# A helical minibinder against a putative viral 7-cyano-7-deazaguanine reductase

The surface covered by the binder is a stretch of β-strands and adjoining loops on a putative NADPH-dependent 7-cyano-7-deazaguanine reductase from a prokaryotic dsDNA virus. The 80-residue binder meets it with two helices and an N-terminal loop. All structures, and all gains, losses or ties in binding, are estimated by computation rather than measured.

Target sequence: MKEIKKEDFPFGTIMESMKGEALKKRIKKAWDWPMDKLTLVPYVGEIAQTVEYAYPELTALCPVTGIQDLYDVRIRFIPNKHIPELKSLKFYFMNYRNLPISHEHIQAKIFKEFRQQIEPMFLEVELLVAVRGGIYTKVQYGE

Starting binder sequence: GRPYFRKPKNPRDARRYRRLRREFRRLKREFRRVSREYHRLAANPNKGGPNGRKLKYYSREYNRLVQQIARVYRQMRRLQ

Computed backbone of the complex, before any changes:
């Protein structure tokens, strides 16, 4: 994964002054940030099944403050031809540790990138946010 | 993105594909609702009383919908 440097996502007064198109460009930069690929393993099972991965150690940065956000991410899917090799999935999650990205965008990015690579028959990504500043957030999507 | 299959050129296969795609979307909508309810009940299992009966019902529906989703998906793939 491309290393994230301080000048890629400035914080403080610079971030707080961003509005309109500048803010949108910063958000889009995080959204489009290239992550490592999942290693695909053939799924040869003859039964239809649901697989759930739970990863309680997902971290990223608050896009405004740069303070660490902590997540419990759950990925539930019905395998088609592939499942992810689990070490590559762990490294994929670790790629987020220095990325400034909102709760809503990190959930959507994981959903999009898992779906594009694994191509499951059904996918749901659920994200539980550890309490930060007394706000509890749950973000989820499936199709 | 993608993951819809391409519409077959043969008109008969195209009609069958459209029916299957509608059914597939319907099944996934129902599965999202059932999956959400199942996981809510499973996270909070009061095995006695009404919640236990609801969990058993949603567990059966969950498994039934997984099989139906897989069946329709494979039928759509065969039309490619």
């Amino acid at each position: 994964m491309k290393e994230i440097k301080k000048e890629d996502f400035p914080f403080g007064t610079i971030m707080e002054s961003m509005k309109g198109e500048a803010l949108k460009k910063r958000i889009k930069k995080a959204w489009d940030w290239p992550m490592d690929k999942l290693t695909l393993v053939p799924y040869v099972g003859e039964i239809a099944q649901t697989v759930e991965y739970a990863y309680p150690e997902l971290t990223a940065l608050c896009p405004v403050t740069g303070i660490q956000d902590l997540y419990d991410v759950r990925i539930r899917f019905i395998p088609n031809k592939h499942i992810p090799e689990l070490k590559s999935l762990k490294f994929y999650f670790m790629n987020y540790r220095n990325l400034p990205i909102s709760h809503e965008h990190i959930q959507a990015k994981i959903f999009k990138e898992f779906r594009q690579q694994i191509e499951p028959m059904f996918l749901e990504v659920e994200l539980l946010v550890a309490v930060r500043g007394g706000i509890y957030t749950k973000v989820q999507y499936g199709e | 993105g993608r993951p819809y299959f391409r519409k077959p050129k043969n008109p008969r296969d195209a009609r069958r594909y459209r029916r299957l795609r509608r059914e597939f979307r319907r099944l996934k909508r129902e599965f999202r609702r059932v999956s959400r309810e199942y996981h809510r009940l499973a996270a909070n299992p009061n095995k006695g009383g009404p919640n236990g009966r609801k969990l058993k019902y949603y567990s059966r529906e969950y498994n039934r919908l997984v099989q139906q989703i897989a069946r329709v998906y494979r039928q759509m793939r065969r039309l490619q």

Each mutant is made from the best design so far and compared with it. Mutations are always in the binder.

## The two helices against the strands and loops

The first mutant changes histidine 39 to lysine, valine 66 to lysine and arginine 74 to methionine. His39 in helix 1 rests on target Arg76. In helix 2, Val66 lies against target Ala48, Gln49 and Ile78, and Arg74 grazes target Glu46, Ala48 and Met121. Computationally, this binder compares very unfavorably with the starting design. No reliable pose emerges, perhaps because one lysine faces an arginine and the other brings charge into a largely nonpolar contact.

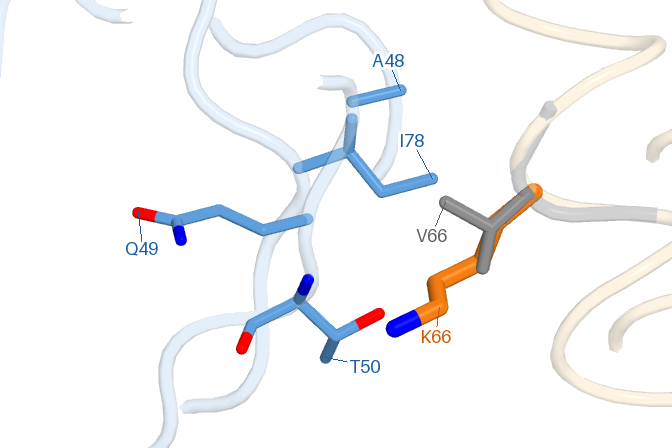
Valine 66 to lysine, overlaid on the earlier pose near Ala48, Gln49, Thr50 and Ile78, with the old side chain gray, the new one orange and target residues blue. In every panel, a dashed line is a polar contact in that particular model; the description keeps to bonds found in a majority of the models.

The next mutant combines glutamine 67 to glutamate with arginine 74 to isoleucine. Gln67, in helix 2, hydrogen-bonds to the backbone of target Ala48, while Arg74 is peripheral. The predicted consequence is greatly weakened binding. Ile74 reaches target Met121, but Glu67 has no lasting partner, and the binder shifts, with Lys28 and Arg32 leaving target Phe122. Glutamate cannot donate a hydrogen bond as glutamine does, which may contribute.

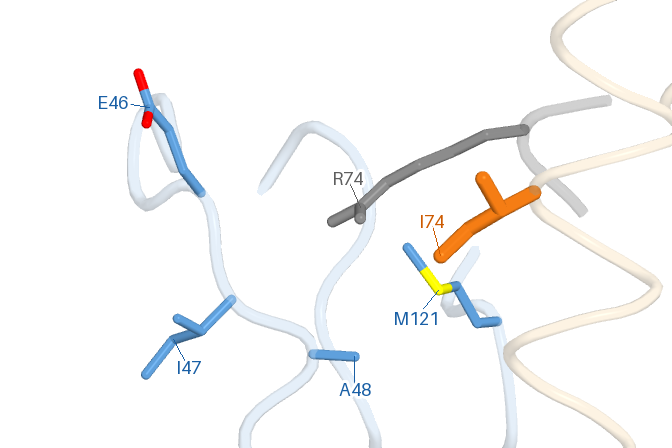
Arginine 74 to isoleucine, with target Glu46, Ile47, Ala48 and Met121.

## Around target Phe122 and its flanks

Phenylalanine 31 to tyrosine is paired with arginine 32 to tyrosine. Both original helix 1 residues lie on target Phe122, and Arg32 also meets target Gly142. This mutant is predicted to engage the target far less strongly than the best design so far. Its placement is uncertain; the added hydroxyls may be hard to accommodate near the target's ring.

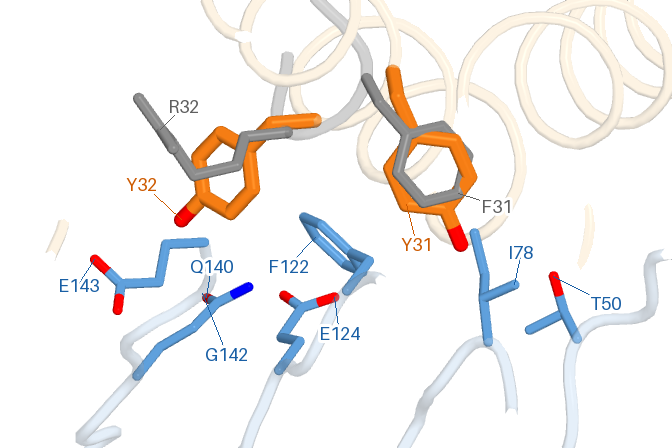
Phenylalanine 31 and arginine 32, each to tyrosine, with target Phe122, Glu124 and Gly142.

Another mutant carries arginine 2 to glutamate, histidine 39 to leucine and alanine 70 to glycine. Arg2, in the N-terminal loop, sits near the like charge of target Arg115, His39 rests on target Arg76, and Ala70 in helix 2 touches target Met121. Probably, these mutations leave the binder holding much less tightly in the model. Glu2 finds no partner, and Leu39 and Gly70 only brush theirs. A new salt bridge from Arg36 to target Glu124 apparently cannot offset the thinner packing, and glycine may also loosen the helix.

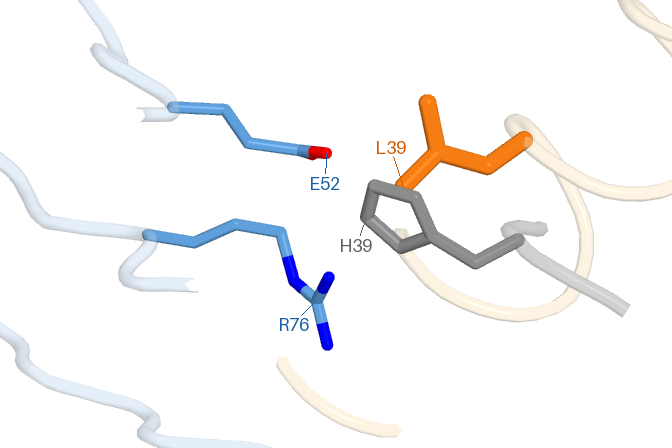
Histidine 39 to leucine, with target Glu52 and Arg76.

Lysine 28 to phenylalanine, phenylalanine 31 to alanine and arginine 74 to lysine are tested together. Lys28 in helix 1 lies against target Phe122 and Glu143, Phe31 shares Phe122, and Arg74 is at the margin. As far as predicted binding goes, the combination is strongly detrimental. No dependable pose results, and a ring at position 28 seemingly cannot replace the one removed at 31.

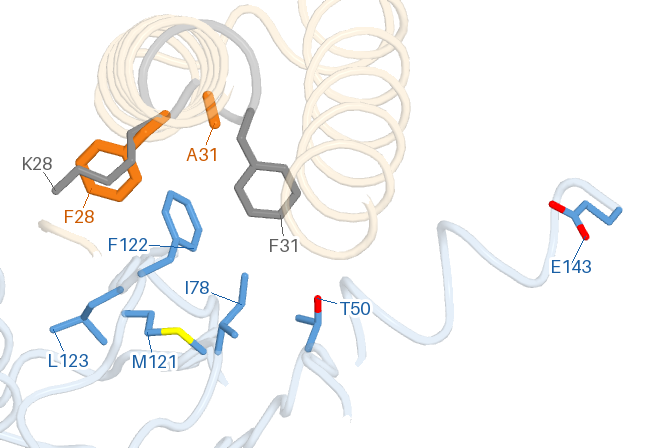
Lysine 28 to phenylalanine and phenylalanine 31 to alanine, with target Met121, Phe122 and Glu143.

Phenylalanine 31 to tyrosine returns, now with arginine 32 to glutamine, again altering the pair on target Phe122. For modelled binding, this is harmful. Both residues keep that contact, while Tyr31 hydrogen-bonds to target Thr50 and Gln32 to the backbone of target Gly142. These bonds may not repay the cost of taking polar groups out of water. The loss is milder than with two tyrosines, so alongside Tyr31, position 32 tolerates glutamine better than tyrosine.

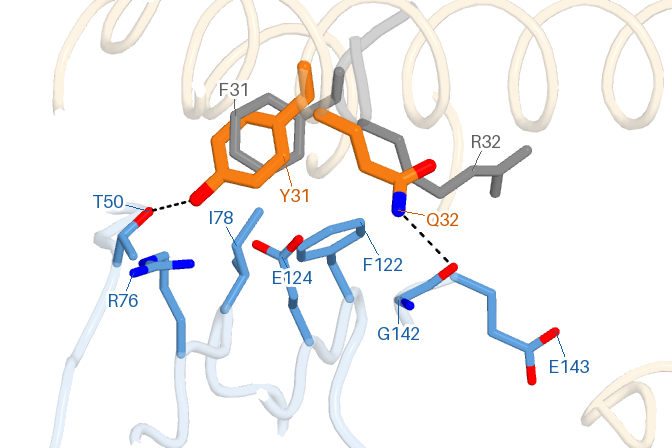
Phenylalanine 31 to tyrosine and arginine 32 to glutamine, with target Thr50, Phe122 and Gly142.

Arginine 32 to histidine accompanies tyrosine 62 to serine. Arg32 covers target Phe122 and Gly142, and Tyr62 in helix 2 leans on and hydrogen-bonds to target Thr50. In the calculations, this binder compares unfavorably with the best design so far. His32 retains Phe122 and hydrogen-bonds to target Glu124 and Gln140, but Ser62 loses touch with the target. Serine is presumably too short to reach Thr50, a loss that could mask any benefit from histidine.

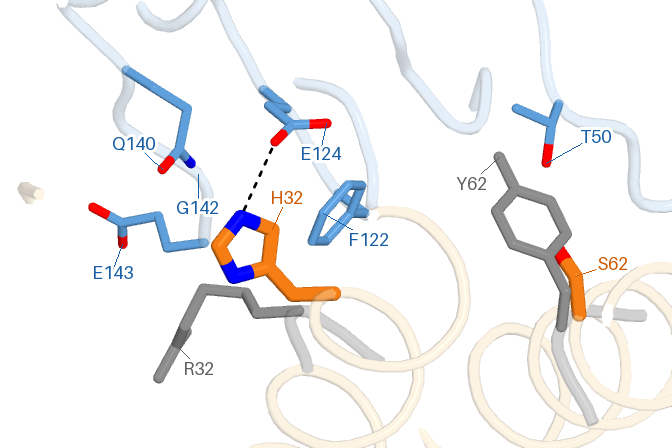
Arginine 32 to histidine and tyrosine 62 to serine, with target Thr50, Phe122, Glu124 and Gln140.

The following mutant has phenylalanine 31 to histidine, at the contact with target Phe122, and arginine 74 to glutamate, at the rim by target Glu46. The expected consequence is severely weakened binding. The binder has no trustworthy placement. Histidine may be too polar a partner for Phe122, and Glu74 could repel Glu46.

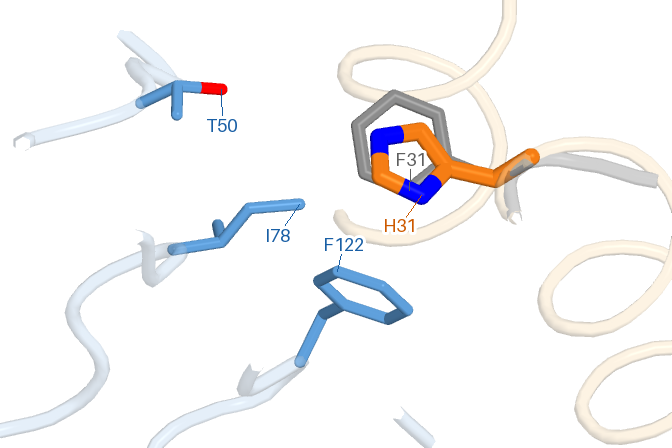
Phenylalanine 31 to histidine, overlaid on the earlier pose near target Thr50, Ile78 and Phe122.

Valine 66 to alanine is joined by glutamine 67 to glutamate. Val66 sits against target Ala48, Gln49 and Ile78, and Gln67 bonds to the Ala48 backbone. This mutant is computed to engage the target less strongly than the best design so far. Ala66 makes only glancing contacts, and Glu67 touches Ala48 without the hydrogen bond. Either the lost bulk or the lost bond could be responsible.

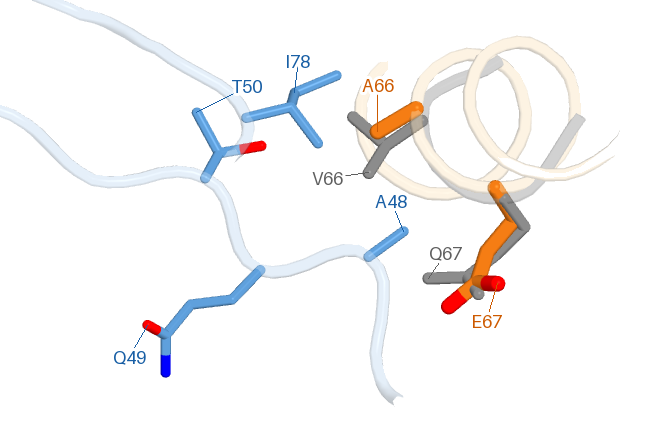
Valine 66 to alanine and glutamine 67 to glutamate, with target Ala48, Gln49, Thr50 and Ile78.

## The N-terminal loop and the target's last strand

Proline 3 to threonine is combined with arginine 32 to phenylalanine. Pro3 rests on target Arg115, and Arg32 on target Phe122 and Gly142. Probably, the pair leaves the binder holding more tightly in the model, and both mutations are carried forward. Thr3 makes no lasting contact, whereas Phe32 spreads across target Phe122, Glu124, Tyr141 and Gly142, and His39 gains a hydrogen bond to target Arg76. The ring is the likelier cause, though it is not tested alone: glycine leaves room for a flat side chain to lie against the strand.

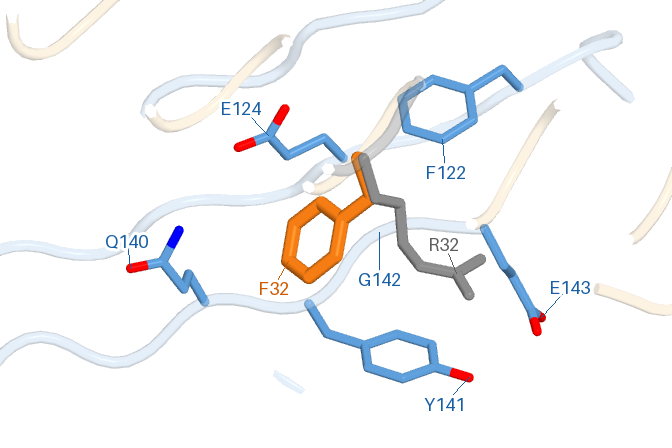
Arginine 32 to phenylalanine, with target Phe122, Glu124, Tyr141 and Gly142.

On this new background come arginine 2 to lysine, arginine 36 to glutamine and lysine 56 to arginine. Arg2 skims target Arg115, Arg36 in helix 1 lies on target Gln140, and Lys56 in helix 2 has no steady partner. As far as predicted binding goes, the set is beneficial, and all three are retained. Gln36 hydrogen-bonds to Gln140, Lys2 brushes target Arg115 and Glu143, Arg56 stays free, and Val66 loses a contact with target Thr50. The pairing of two amides is a plausible, but not isolated, source of the gain.

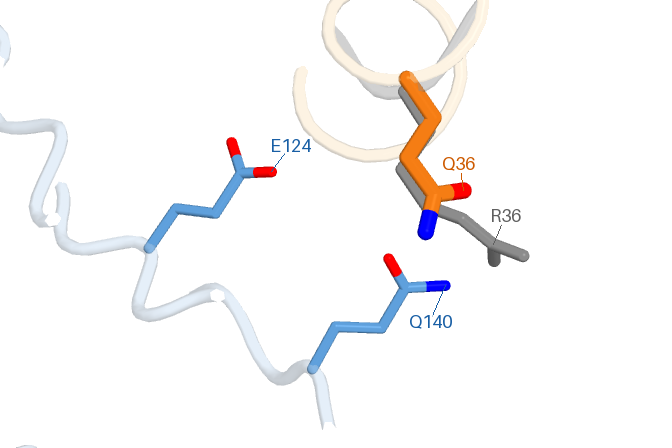
Arginine 36 to glutamine, with target Glu124 and Gln140.

## Aromatic positions and their neighbors

Phenylalanine 31 to methionine is made with valine 66 to tyrosine. Phe31 contacts target Phe122, and Val66 contacts target Ala48 and Ile78. For modelled binding, the pair is very harmful. No convincing pose is found. Tyrosine may overfill the space at 66, while methionine gives up the rigid ring at 31.

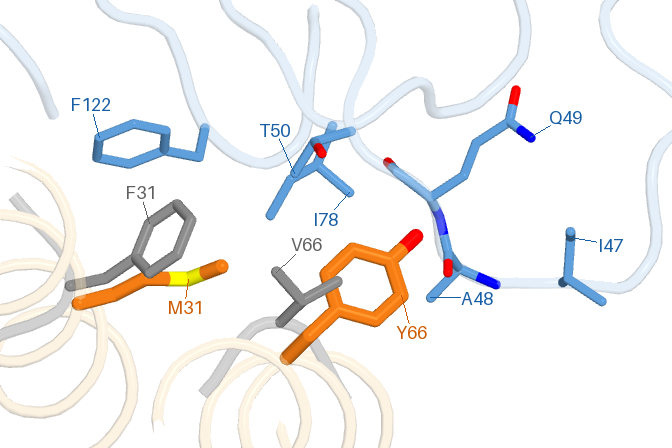
Phenylalanine 31 to methionine and valine 66 to tyrosine, overlaid on the earlier pose near target Ala48, Ile78 and Phe122.

In helix 2, the next mutations are tyrosine 62 to histidine and tyrosine 73 to asparagine. Tyr62 packs against and hydrogen-bonds to target Thr50; Tyr73 does both with target Asn80 and also covers target Met121. Computationally, this binder compares very poorly with the best design so far. Its position is unresolved, possibly because the shorter side chains cannot combine reach with broad packing.

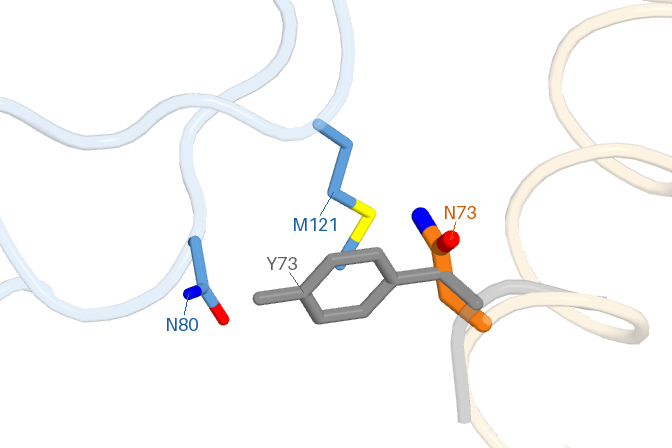
Tyrosine 73 to asparagine, overlaid on the earlier pose near target Asn80 and Met121.

A further mutant has glycine 1 to lysine, phenylalanine 32 to tyrosine and serine 35 to arginine. Gly1 grazes target Glu143, Phe32 spans the patch around target Phe122 and Gly142, and Ser35 in helix 1 hydrogen-bonds to target Glu124. The predicted consequence is greatly weakened binding. As with the earlier Tyr32 mutant, no reliable pose appears. The hydroxyl may crowd the strand, and Arg35 may be too large or too near target Arg76.

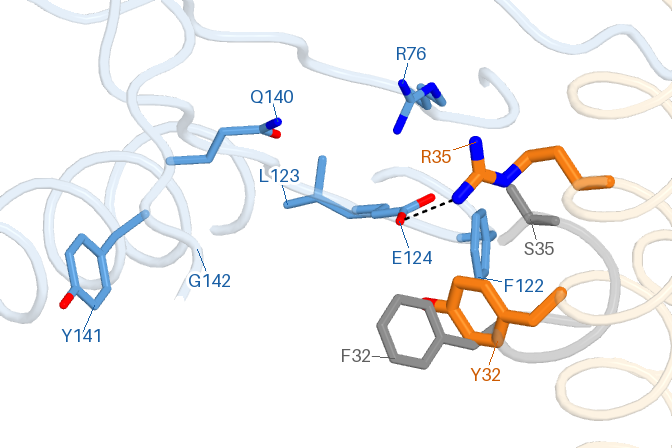
Phenylalanine 32 to tyrosine and serine 35 to arginine, with target Arg76, Phe122, Glu124 and Gly142.

Phenylalanine 32 to leucine and tyrosine 73 to lysine replace the rings lying on target Phe122 and on target Asn80 and Met121, respectively. This mutant is expected to engage the target far less strongly than the best design so far. It cannot be placed with confidence, perhaps because both helices lose a flat packing surface at once.

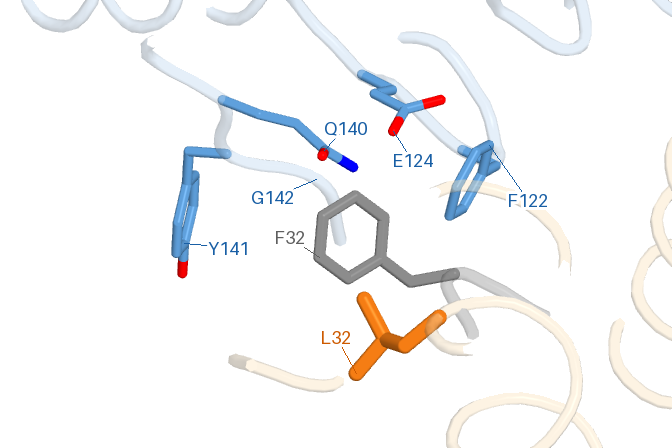
Phenylalanine 32 to leucine, with target Phe122, Glu124, Tyr141 and Gly142.

Glycine 1 to alanine, tyrosine 4 to phenylalanine and phenylalanine 32 to methionine follow. Gly1 skims target Glu143, and Phe32 occupies its patch by target Phe122. Tyr4, in the loop, lies on target Arg115, Glu119 and Pro120 and hydrogen-bonds to the Pro120 backbone. Probably, these mutations leave the binder holding less tightly in the model. Ala1 is unengaged, Phe4 loses Pro120, Met32 misses target Tyr141, and Ser35 loses its bond to target Glu124. Although Arg77 gains a bond to target Asn80, the missing hydroxyl and ring likely matter more.

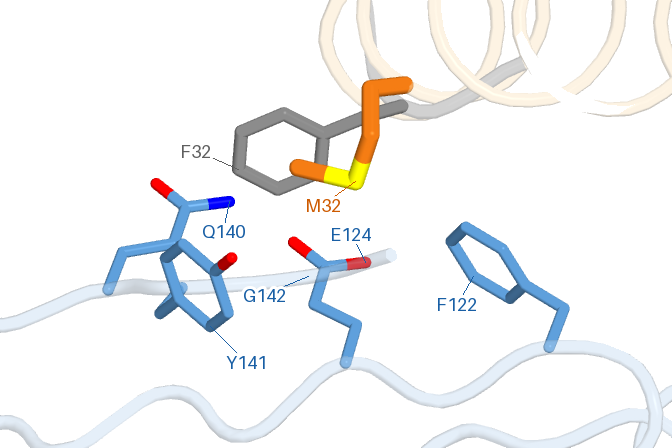
Phenylalanine 32 to methionine, with target Phe122, Glu124, Tyr141 and Gly142.

## Around target Met121

Arginine 25 to phenylalanine is paired with alanine 70 to valine. Arg25 in helix 1 has no steady target contact, and Ala70 touches target Met121. As far as predicted binding goes, the pair is beneficial, and both mutations are kept. Val70 bridges target Ala48 and Met121, while Phe25 remains off the target. Phe24 now meets Met121, Lys28 hydrogen-bonds to its backbone, and Val66 regains target Thr50, though Gln67 loses its bond to Ala48. Valine plausibly fills a space that alanine leaves open, but an indirect effect of Phe25 cannot be excluded.

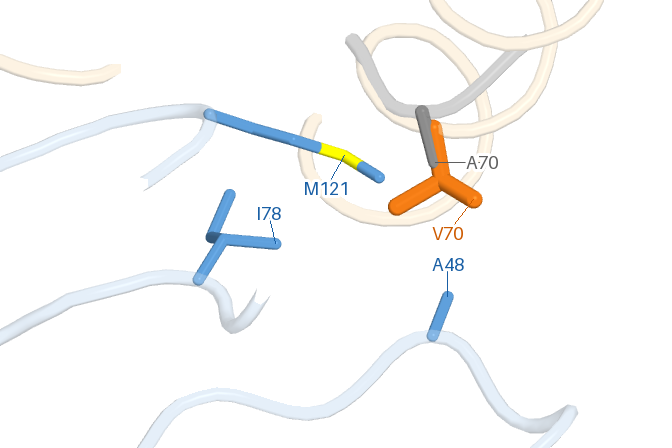
Alanine 70 to valine, with target Ala48, Ile78 and Met121.

## The interface as a whole

This last mutant is the best design overall, with a confidently modelled interface and far better predicted binding than the start. It carries Lys2, Thr3, Phe25, Phe32, Gln36, Arg56 and Val70.

Final binder sequence: GKTYFRKPKNPRDARRYRRLRREFFRLKREFFRVSQEYHRLAANPNKGGPNGRKLRYYSREYNRLVQQIVRVYRQMRRLQ

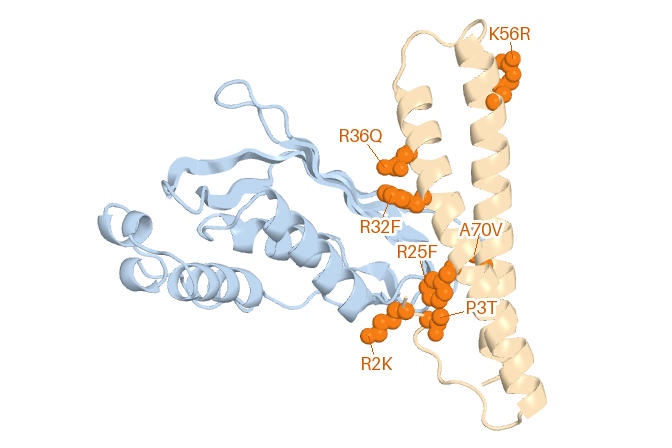
The final complex, with the target pale blue, the binder pale orange and side chains that differ from the start as orange spheres.

No mutation is tested singly, so preferences at individual positions are inferences. The predictions favor a nonpolar core: binder phenylalanines at 31 and 32 on target Phe122, valines at 66 and 70 beside target Ala48, Ile69 on target Ile78, and Phe24 joining Val70 on target Met121.

Around this core, they favor binder tyrosines at 4, 62 and 73, which both pack and hydrogen-bond to target Pro120, Thr50 and Asn80, respectively. Compact polar binder residues suit the remaining partners: Ser35 for target Glu124, Gln36 for target Gln140 and His39 for target Arg76.

The predictions argue against replacing Phe31, putting tyrosine or a nonaromatic side chain at 32, trimming the interface tyrosines, making position 66 charged, bulky or smaller, and placing glutamate at 67 or glycine at 70. Every mutant that replaces Arg74 also fares much worse, which its faint contacts do not explain and its companion mutations may.